The target is 1,4-dihydroxy-2-naphthoyl-CoA hydrolase from Chlamydiota.

Target sequence: MVFFIARNKVRMHDTDMAGLLYFARQFRFAHDALEDFVTSEGYNFDQVFHHEKFVFVIVHCEADYYAHLKVGDELKVLLACEHIGETSFTIVYRIYNQDENLVGTVKTVHVTLDTATRKKMTIPDKLRASLNKYREDSSS

Starting nanobody, numbered sequentially along the chain: QVQLQESGGGLVQPGGSLRLSCAASGDISKFIVMGWYRQSPGKQRELVATIDSKGAALHVYSVKGRFTISRENAKNAWYLQMNSLKPEDTGVYYCHAQYSPYGSSWGQGTQVTVSS

Folding the sequences together gives this model.
């Protein structure tokens, strides 16, 4: 199984007064990695909505927190696809700090929707191919 | 502190295989994540592969289909099977373990050289 790597950094606006990460900001780091991934695969979010005629939306998210993050920490976010269904896909994010320690995880479930009808649709072939490149193995 | 010891490096021809081993002084079933990193001459150390306590294995794209990380809890060890080796795989390979939220250790490194 393979993963996509995105990089980020903890900034002052991500933290509370003590300089520790506000818990919800972990989802922002995951979403930044998703945007970097989608861009690297040749999508533009604005073009997807207006020209490709689909969007994907999050219907479930969860996170685990293993260690604190502080202002100035350098992040490596490993993105892999855990599951690919007919109209949905699940992304897992593993967040590492500058010491190569896993500090947290995020999981998001996405559904593909037709922009005109707002109904669930089959994952477009191009997106499915991109997700398959980074699929987690179901067994080993 | 957990101590790590690499073995299995060496000189190999292109297309050859090597198996790296990392032995830990602690119970790896309790470790958070174990990994392999490499440092090519003049470059920064880079992640090659990780395996967690549940056996989920991740590999960097450049080694897809050629390298496989695995672990053996009974021996407190994890491995990197390297097949179809290329000259660009040359470097010092380090094992790494995160054994607690803030505790981690590096091995000393083992040289892998791929040349004809």
């Amino acid at each position: 199984m393979v993963f996509f790597i995105a990089r980020n950094k903890v900034r002052m606006h991500d933290t509370d007064m003590a300089g520790l990460l506000y818990f919800a900001r972990q989802f922002r780091f995951a979403h930044d990695a998703l945007e970097d991934f989608v861009t690297s695969e040749g999508y533009n979010f604005d073009q997807v909505f207006h020209h490709e005629k689909f969007v994907f939306v999050i219907v479930h998210c969860e996170a685990d927190y293993y260690a604190h993050l502080k202002v100035g920490d350098e992040l490596k976010v490993l993105l892999a696809c855990e599951h690919i269904g007919e109209t949905s896909f699940t992304i897992v994010y593993r967040i590492y700090n500058q010491d190569e320690n896993l500090v947290g995880t995020v999981k998001t479930v996405h559904v593909t929707l037709d922009t005109a009808t707002r109904k669930k649709m089959t994952i477009p072939d191009k997106l499915r191919a991109s997700l398959n490149k980074y699929r987690e193995d179901s067994s080993s | 502190q957990v101590q790590l010891q690499e073995s299995g490096g060496g000189l190999v021809q292109p297309g050859g295989s090597l198996r790296l081993s990392c032995a830990a002084s602690g119970d790896i079933s309790k470790f958070i994540v174990m990994g392999w990193y490499r440092q090519s001459p003049g470059k920064q150390r880079e992640l090659v592969a990780t395996i967690d306590s549940k056996g989920a294995a991740l590999h960097v794209y450049s080694v897809k289909g050629r390298f496989t990380i695995s672990r053996e809890n009974a021996k407190n060890a994890w491995y990197l099977q390297m097949n179809s080796l290329k000259p660009e795989d040359t470097g010092v390979y380090y094992c790494h373990a995160q054994y607690s939220p803030y505790g981690s250790s590096w091995g000393q490194g083992t040289q892998v050289t791929v040349s004809s």

All structures and outcomes here are computed predictions, with no binding measurements behind them.

The first candidate is V33P/P101I. The binder's Val33, in CDR1, rests against target Leu102, while its Pro101, in CDR3, only grazes target Tyr66, Ala67 and Asn101. The result is a large predicted loss, with no reliable docked structure. Adding one proline and removing another could disturb both loops, but the effects can't be separated.

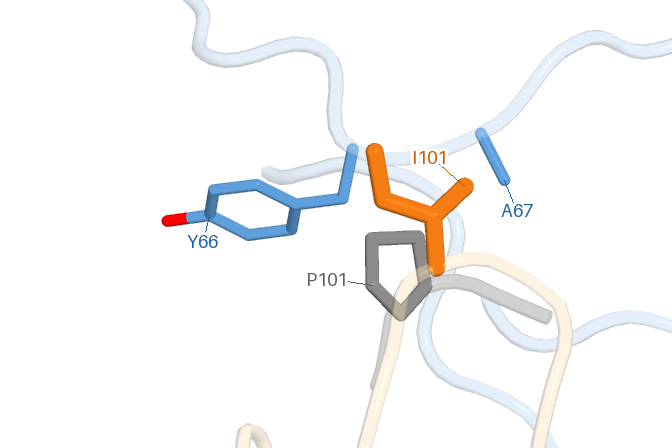
P101I near target Tyr66 and Ala67, with the old side chain in gray, the new one in orange and target residues in blue. The close-ups each come from a single predicted structure, whose polar contacts are dashed; the discussion ignores those that don't recur across predictions.

H96T changes the CDR3 histidine that lies against target Glu100. Predicted affinity is much lower, and the complex can't be modelled with confidence. Threonine is probably too short to take over that contact.

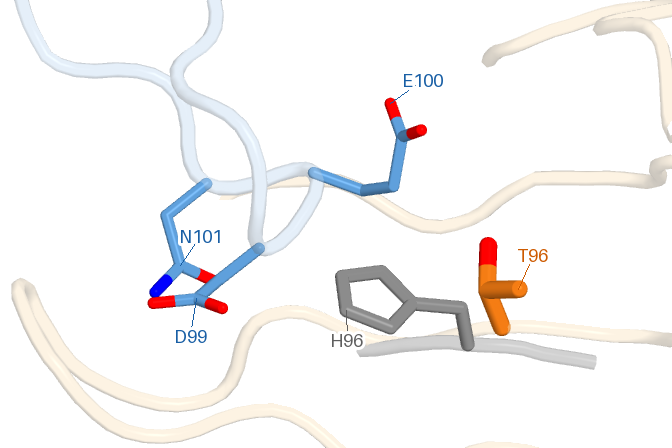
H96T beside target Asp99, Glu100 and Asn101.

Y102F removes the hydroxyl from a CDR3 tyrosine that touches target Ala67 and hydrogen-bonds to the backbone of target His68. This candidate is a poorer predicted binder. The ring still contacts Ala67 and now His68, but the hydrogen bond is gone, as is the one from binder Tyr37 to target Glu100. The hydroxyl likely helps anchor the loop.

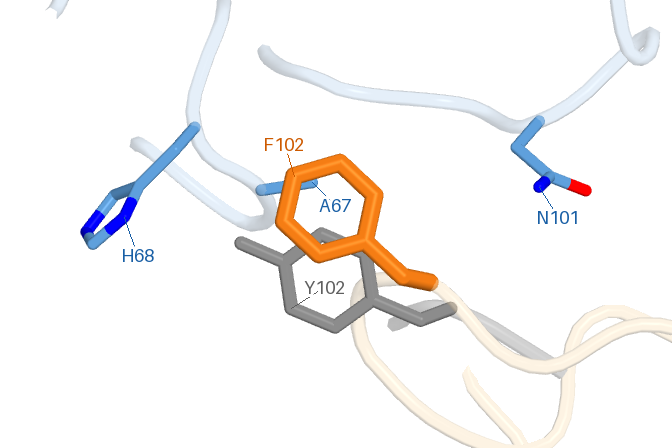
Y102F with target Ala67, His68 and Asn101.

Next is Q98R. Gln98, in CDR3, sits against target Asn101 and Leu102 and hydrogen-bonds to the Leu102 backbone. The change comes out far behind in the prediction, without a dependable binding mode. Arginine may be too long for a spot that glutamine's neutral amide fits.

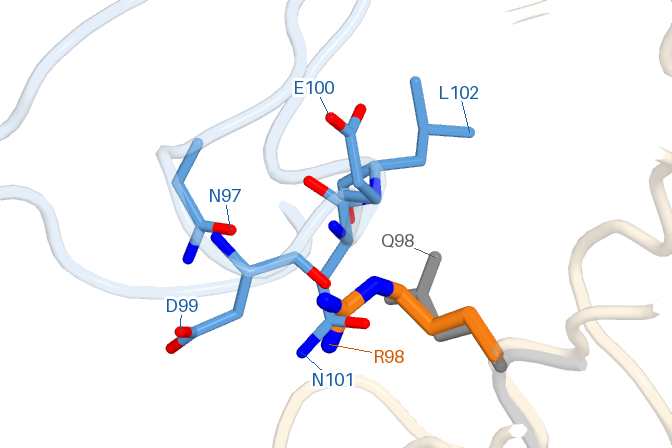
Q98R overlaid on the lead's pose, near target Asp99, Glu100, Asn101 and Leu102.

In L58Y/S104T, the original CDR2 leucine contacts target Phe3, Arg94 and Glu136, and the CDR3 serine hydrogen-bonds to target Asn101. The pair is predicted to destabilize the complex severely. No trustworthy arrangement emerges, so the contacts can't say which change is responsible.

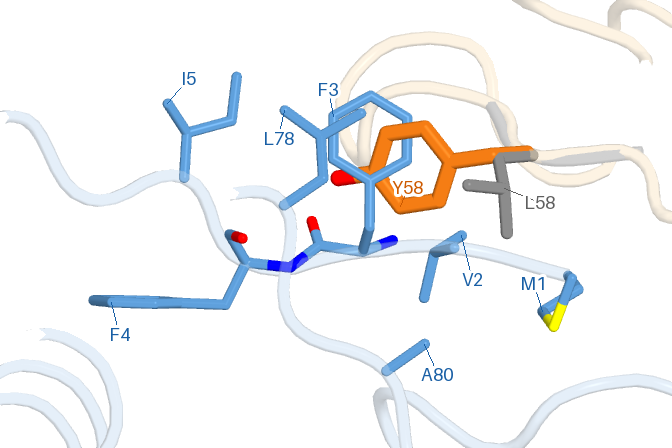
L58Y overlaid on the lead's pose, near target Met1, Phe3, Ile5, Leu78 and Ala80.

H59I/G103V also changes CDR2 and CDR3. His59 pairs its backbone with those of target Met1 and Phe3 and adds a side-chain hydrogen bond to the Met1 backbone; Gly103 has no consistent contact. This is a predicted gain, and it becomes the current lead. Ile59 keeps the backbone pairing without the side-chain bond, Val103 brushes target Asn101, and binder Tyr61 now meets target Tyr134. Isoleucine's preference for extended strands may support the pairing, though either change could be responsible.

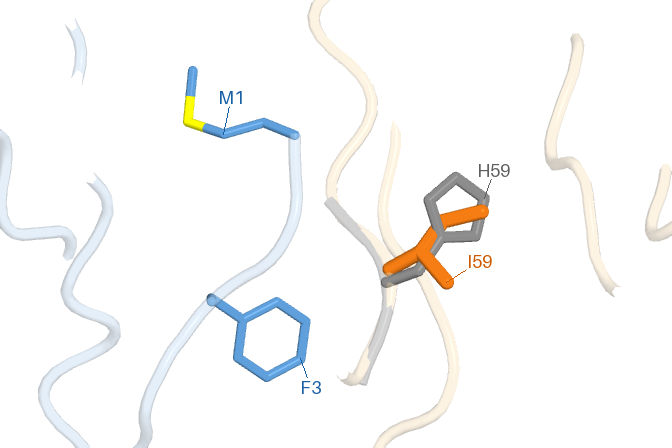
H59I alongside target Met1 and Phe3.

Y102A, made on this new lead, strips away the tyrosine ring that reaches target Ala67 and His68. Predicted affinity is far lower. Alanine loses both contacts and only skims target Asn101. Together with the milder loss for phenylalanine, this suggests that ring and hydroxyl each contribute.

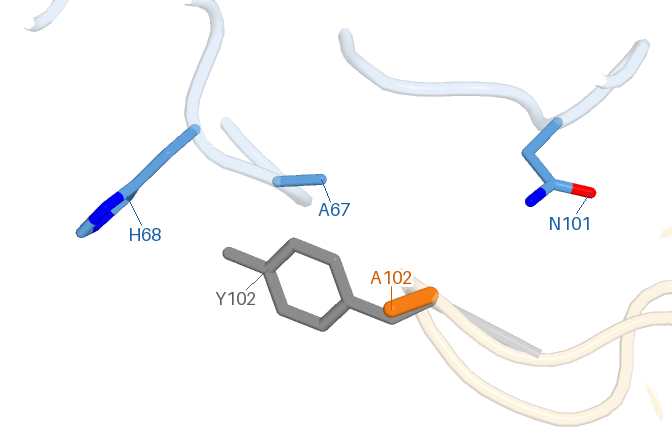
Y102A with target Ala67, His68 and Asn101.

V33I/S104K enlarges both the valine against target Leu102 and the serine bonded to target Asn101. The candidate is a much poorer predicted binder. Ile33 keeps Leu102 and reaches target Arg94, which also gains hydrogen bonds from binder Thr50 and Ala56 and a salt bridge from binder Asp52. Lys104, however, makes only glancing contact with target Asp99 and Asn101. Losing serine's hydrogen bond may outweigh the additions, although the isoleucine could also be at fault.

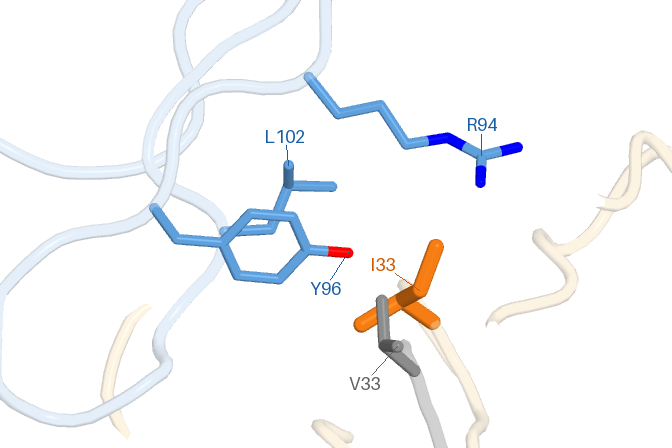
V33I near target Arg94, Tyr96 and Leu102.

V33G on its own removes the side chain that meets target Leu102. A large predicted loss follows. Glycine makes no lasting contact, and although binder Pro101 picks up target Tyr66, Ile59 loses its backbone bond to target Phe3 and Tyr61 leaves target Tyr134. Valine's small hydrophobic contact seems to help seat the whole binder.

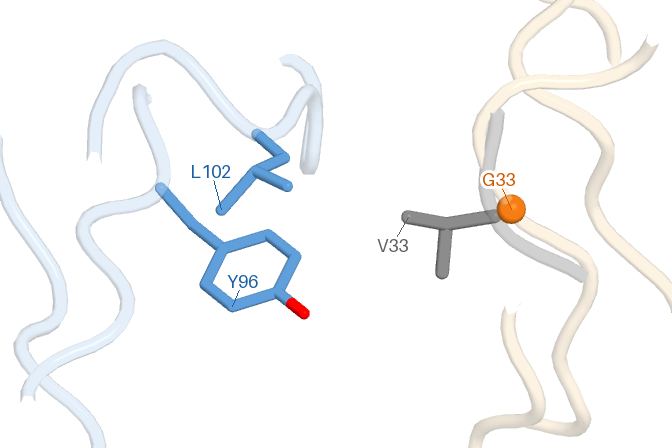
V33G near target Tyr96 and Leu102.

H96K puts lysine in place of the histidine lying against target Glu100. It comes out ahead in the prediction and is carried forward. Lys96 keeps that contact and hydrogen-bonds to target Asn101 and the backbones of Asp99 and Glu100, while binder Pro101 settles against target Tyr66. A long, flexible side chain ending in a positive amine plausibly suits this acidic loop, reaching oxygens that threonine could not.

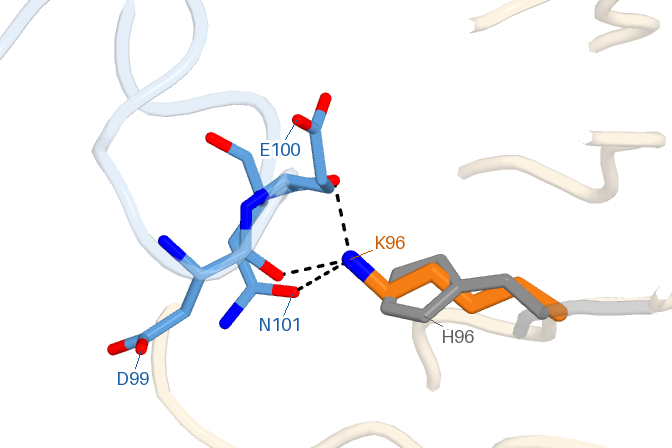
H96K beside target Asp99, Glu100 and Asn101.

T50R changes a CDR2 threonine that only lightly touches target Tyr96. Predicted affinity is much lower than for the current lead, and the model finds no convincing way to dock it. Light contact need not mean spare room, and arginine may crowd the interface.

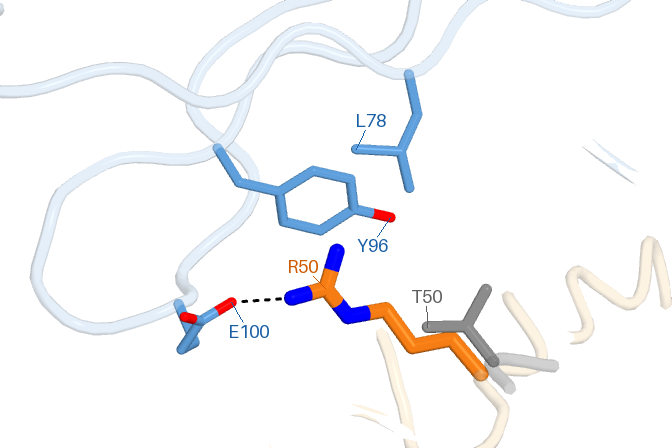
T50R near target Leu78, Tyr96 and Glu100.

With A57L, the residue replaced is a CDR2 alanine that just brushes target Met1. This one falls behind in the prediction. Leu57 forms a backbone hydrogen bond with Met1, but binder Tyr61 loses target Tyr134. The larger side chain may shift this stretch of the binder, though the contacts don't clearly explain the result.

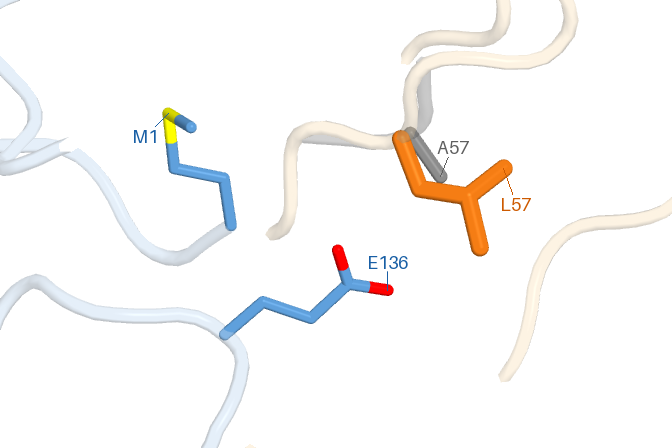
A57L near target Met1 and Glu136.

L58W changes the leucine that, in the current lead, contacts target Met1, Phe3 and Arg94. It is predicted to stabilize the complex and takes over as lead. Trp58 keeps those partners and extends to target Leu78, Ala80 and Val92. Binder Asp52 also gains a salt bridge with Arg94, and Tyr61 a backbone hydrogen bond with Phe3. The broad indole ring probably covers a hydrophobic patch that leucine only partly filled. Bulk at position 58 is therefore an unlikely explanation for the L58Y/S104T result, leaving tyrosine's hydroxyl or the threonine as suspects.

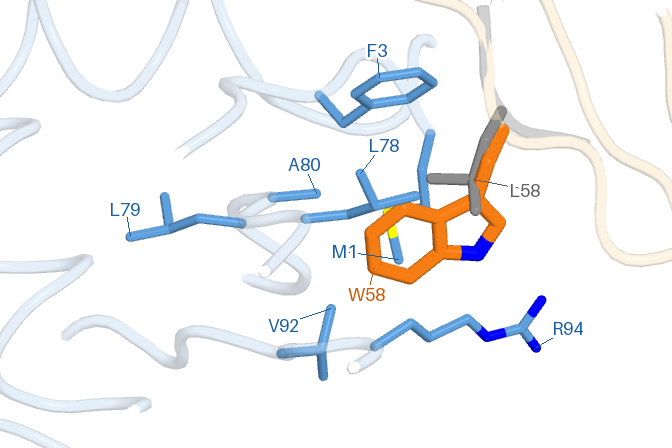
L58W among target Met1, Phe3, Leu78, Ala80, Val92 and Arg94.

S104R replaces only the serine that hydrogen-bonds to target Asn101. The candidate is a far poorer predicted binder. Arg104 lies against Asn101 and forms a salt bridge and a hydrogen bond with target Asp99, the latter to its backbone. Meanwhile, binder Lys96 loses its bonds to Asp99 and Asn101, and Val33 loses target Leu102. Arginine appears to compete with Lys96 for the same loop. Since the candidates with threonine or lysine here also fell behind, serine's small size may matter.

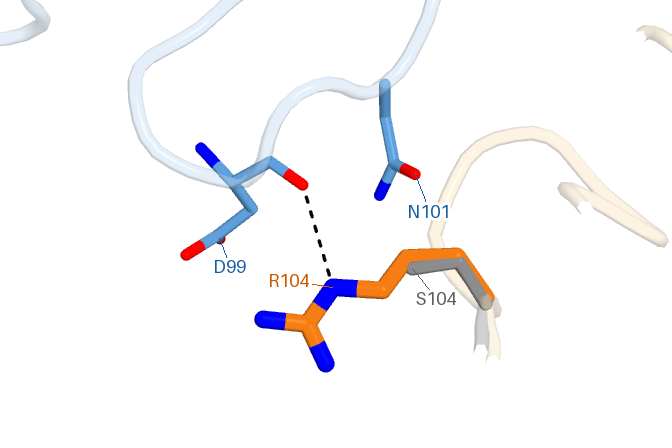
S104R with target Asp99 and Asn101.

V33Y puts an aromatic ring where valine meets target Leu102. The predicted loss is large, and no credible complex forms. Tyrosine is probably too big, just as glycine seems too small.

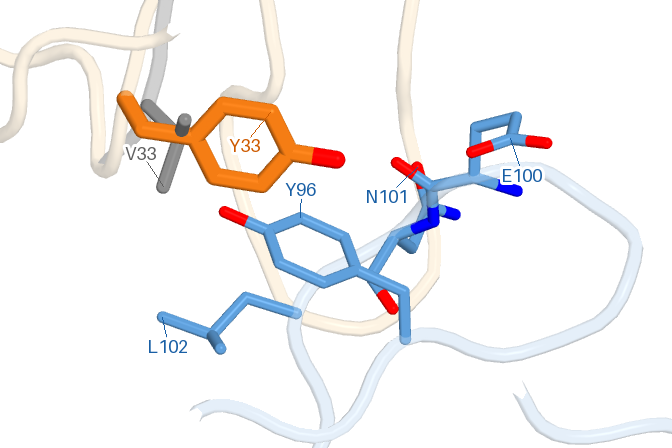
V33Y overlaid on the lead's pose, near target Tyr96, Glu100, Asn101 and Leu102.

D52Q/P101S changes the CDR2 aspartate that forms a salt bridge with target Arg94 and the CDR3 proline resting on target Tyr66 and Ala67. Predicted affinity is lower, so the lead stays. Gln52 still touches and hydrogen-bonds to Arg94 but lacks the charge, and Ser101 trades proline's packing for a hydrogen bond to the Tyr66 backbone. Either the missing charge pair or a more flexible loop could account for the loss.

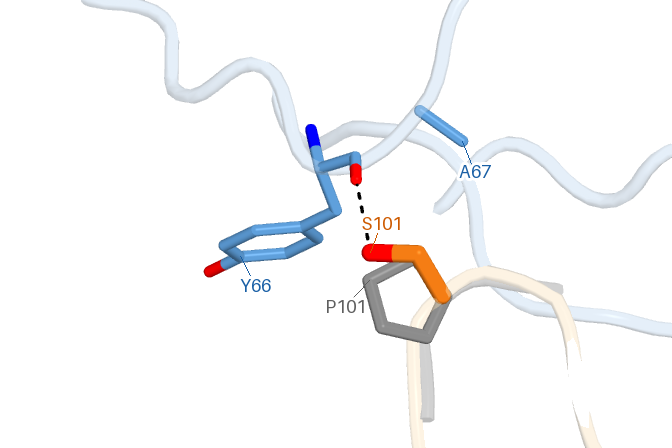
P101S next to target Tyr66 and Ala67.

The best design overall carries L58W/H59I/H96K/G103V. It has a confidently modelled interface and is a much better predicted binder than the starting nanobody.

Final sequence: QVQLQESGGGLVQPGGSLRLSCAASGDISKFIVMGWYRQSPGKQRELVATIDSKGAAWIVYSVKGRFTISRENAKNAWYLQMNSLKPEDTGVYYCKAQYSPYVSSWGQGTQVTVSS

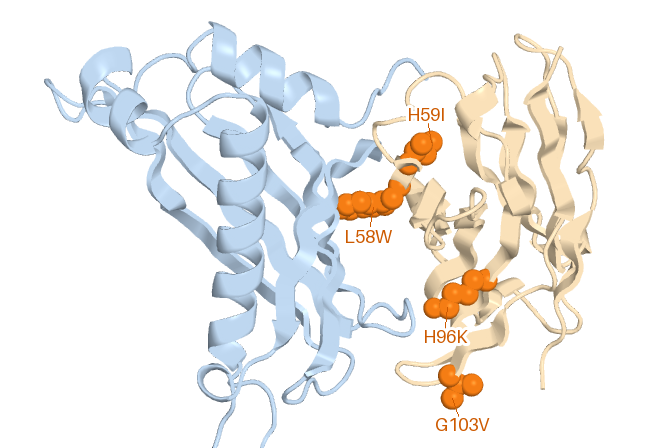
The whole final complex, with the target in pale blue, the binder in pale orange and side chains that differ from the start as orange spheres.

Against this target, the predictions favor a large hydrophobic ring at binder position 58, covering the patch around target Phe3, Leu78, Ala80 and Val92. Beside it, binder residues 57, 59 and 61 pair their backbones with the target's N-terminal strand. Isoleucine fits at 59, though it was only tested together with Val103. An acidic residue at 52 complements target Arg94.

At the target loop from Asp99 to Leu102, the predictions favor well-placed hydrogen-bonding groups on the binder: lysine at 96, glutamine at 98 and serine at 104, with framework Tyr37 and Trp106 against Glu100. Position 33 does best with valine against Leu102. Near target Tyr66, Ala67 and His68, the preferred binder residues are tyrosine at 102, hydroxyl included, and, less certainly, proline at 101.

The predictions disfavor shortening the side chain at 96 or 102, removing or greatly enlarging it at 33, and putting leucine at 57. Arginine at 50, 98 or 104 is also best avoided, even with acidic target residues nearby, since a new salt bridge can displace contacts that appear to matter more.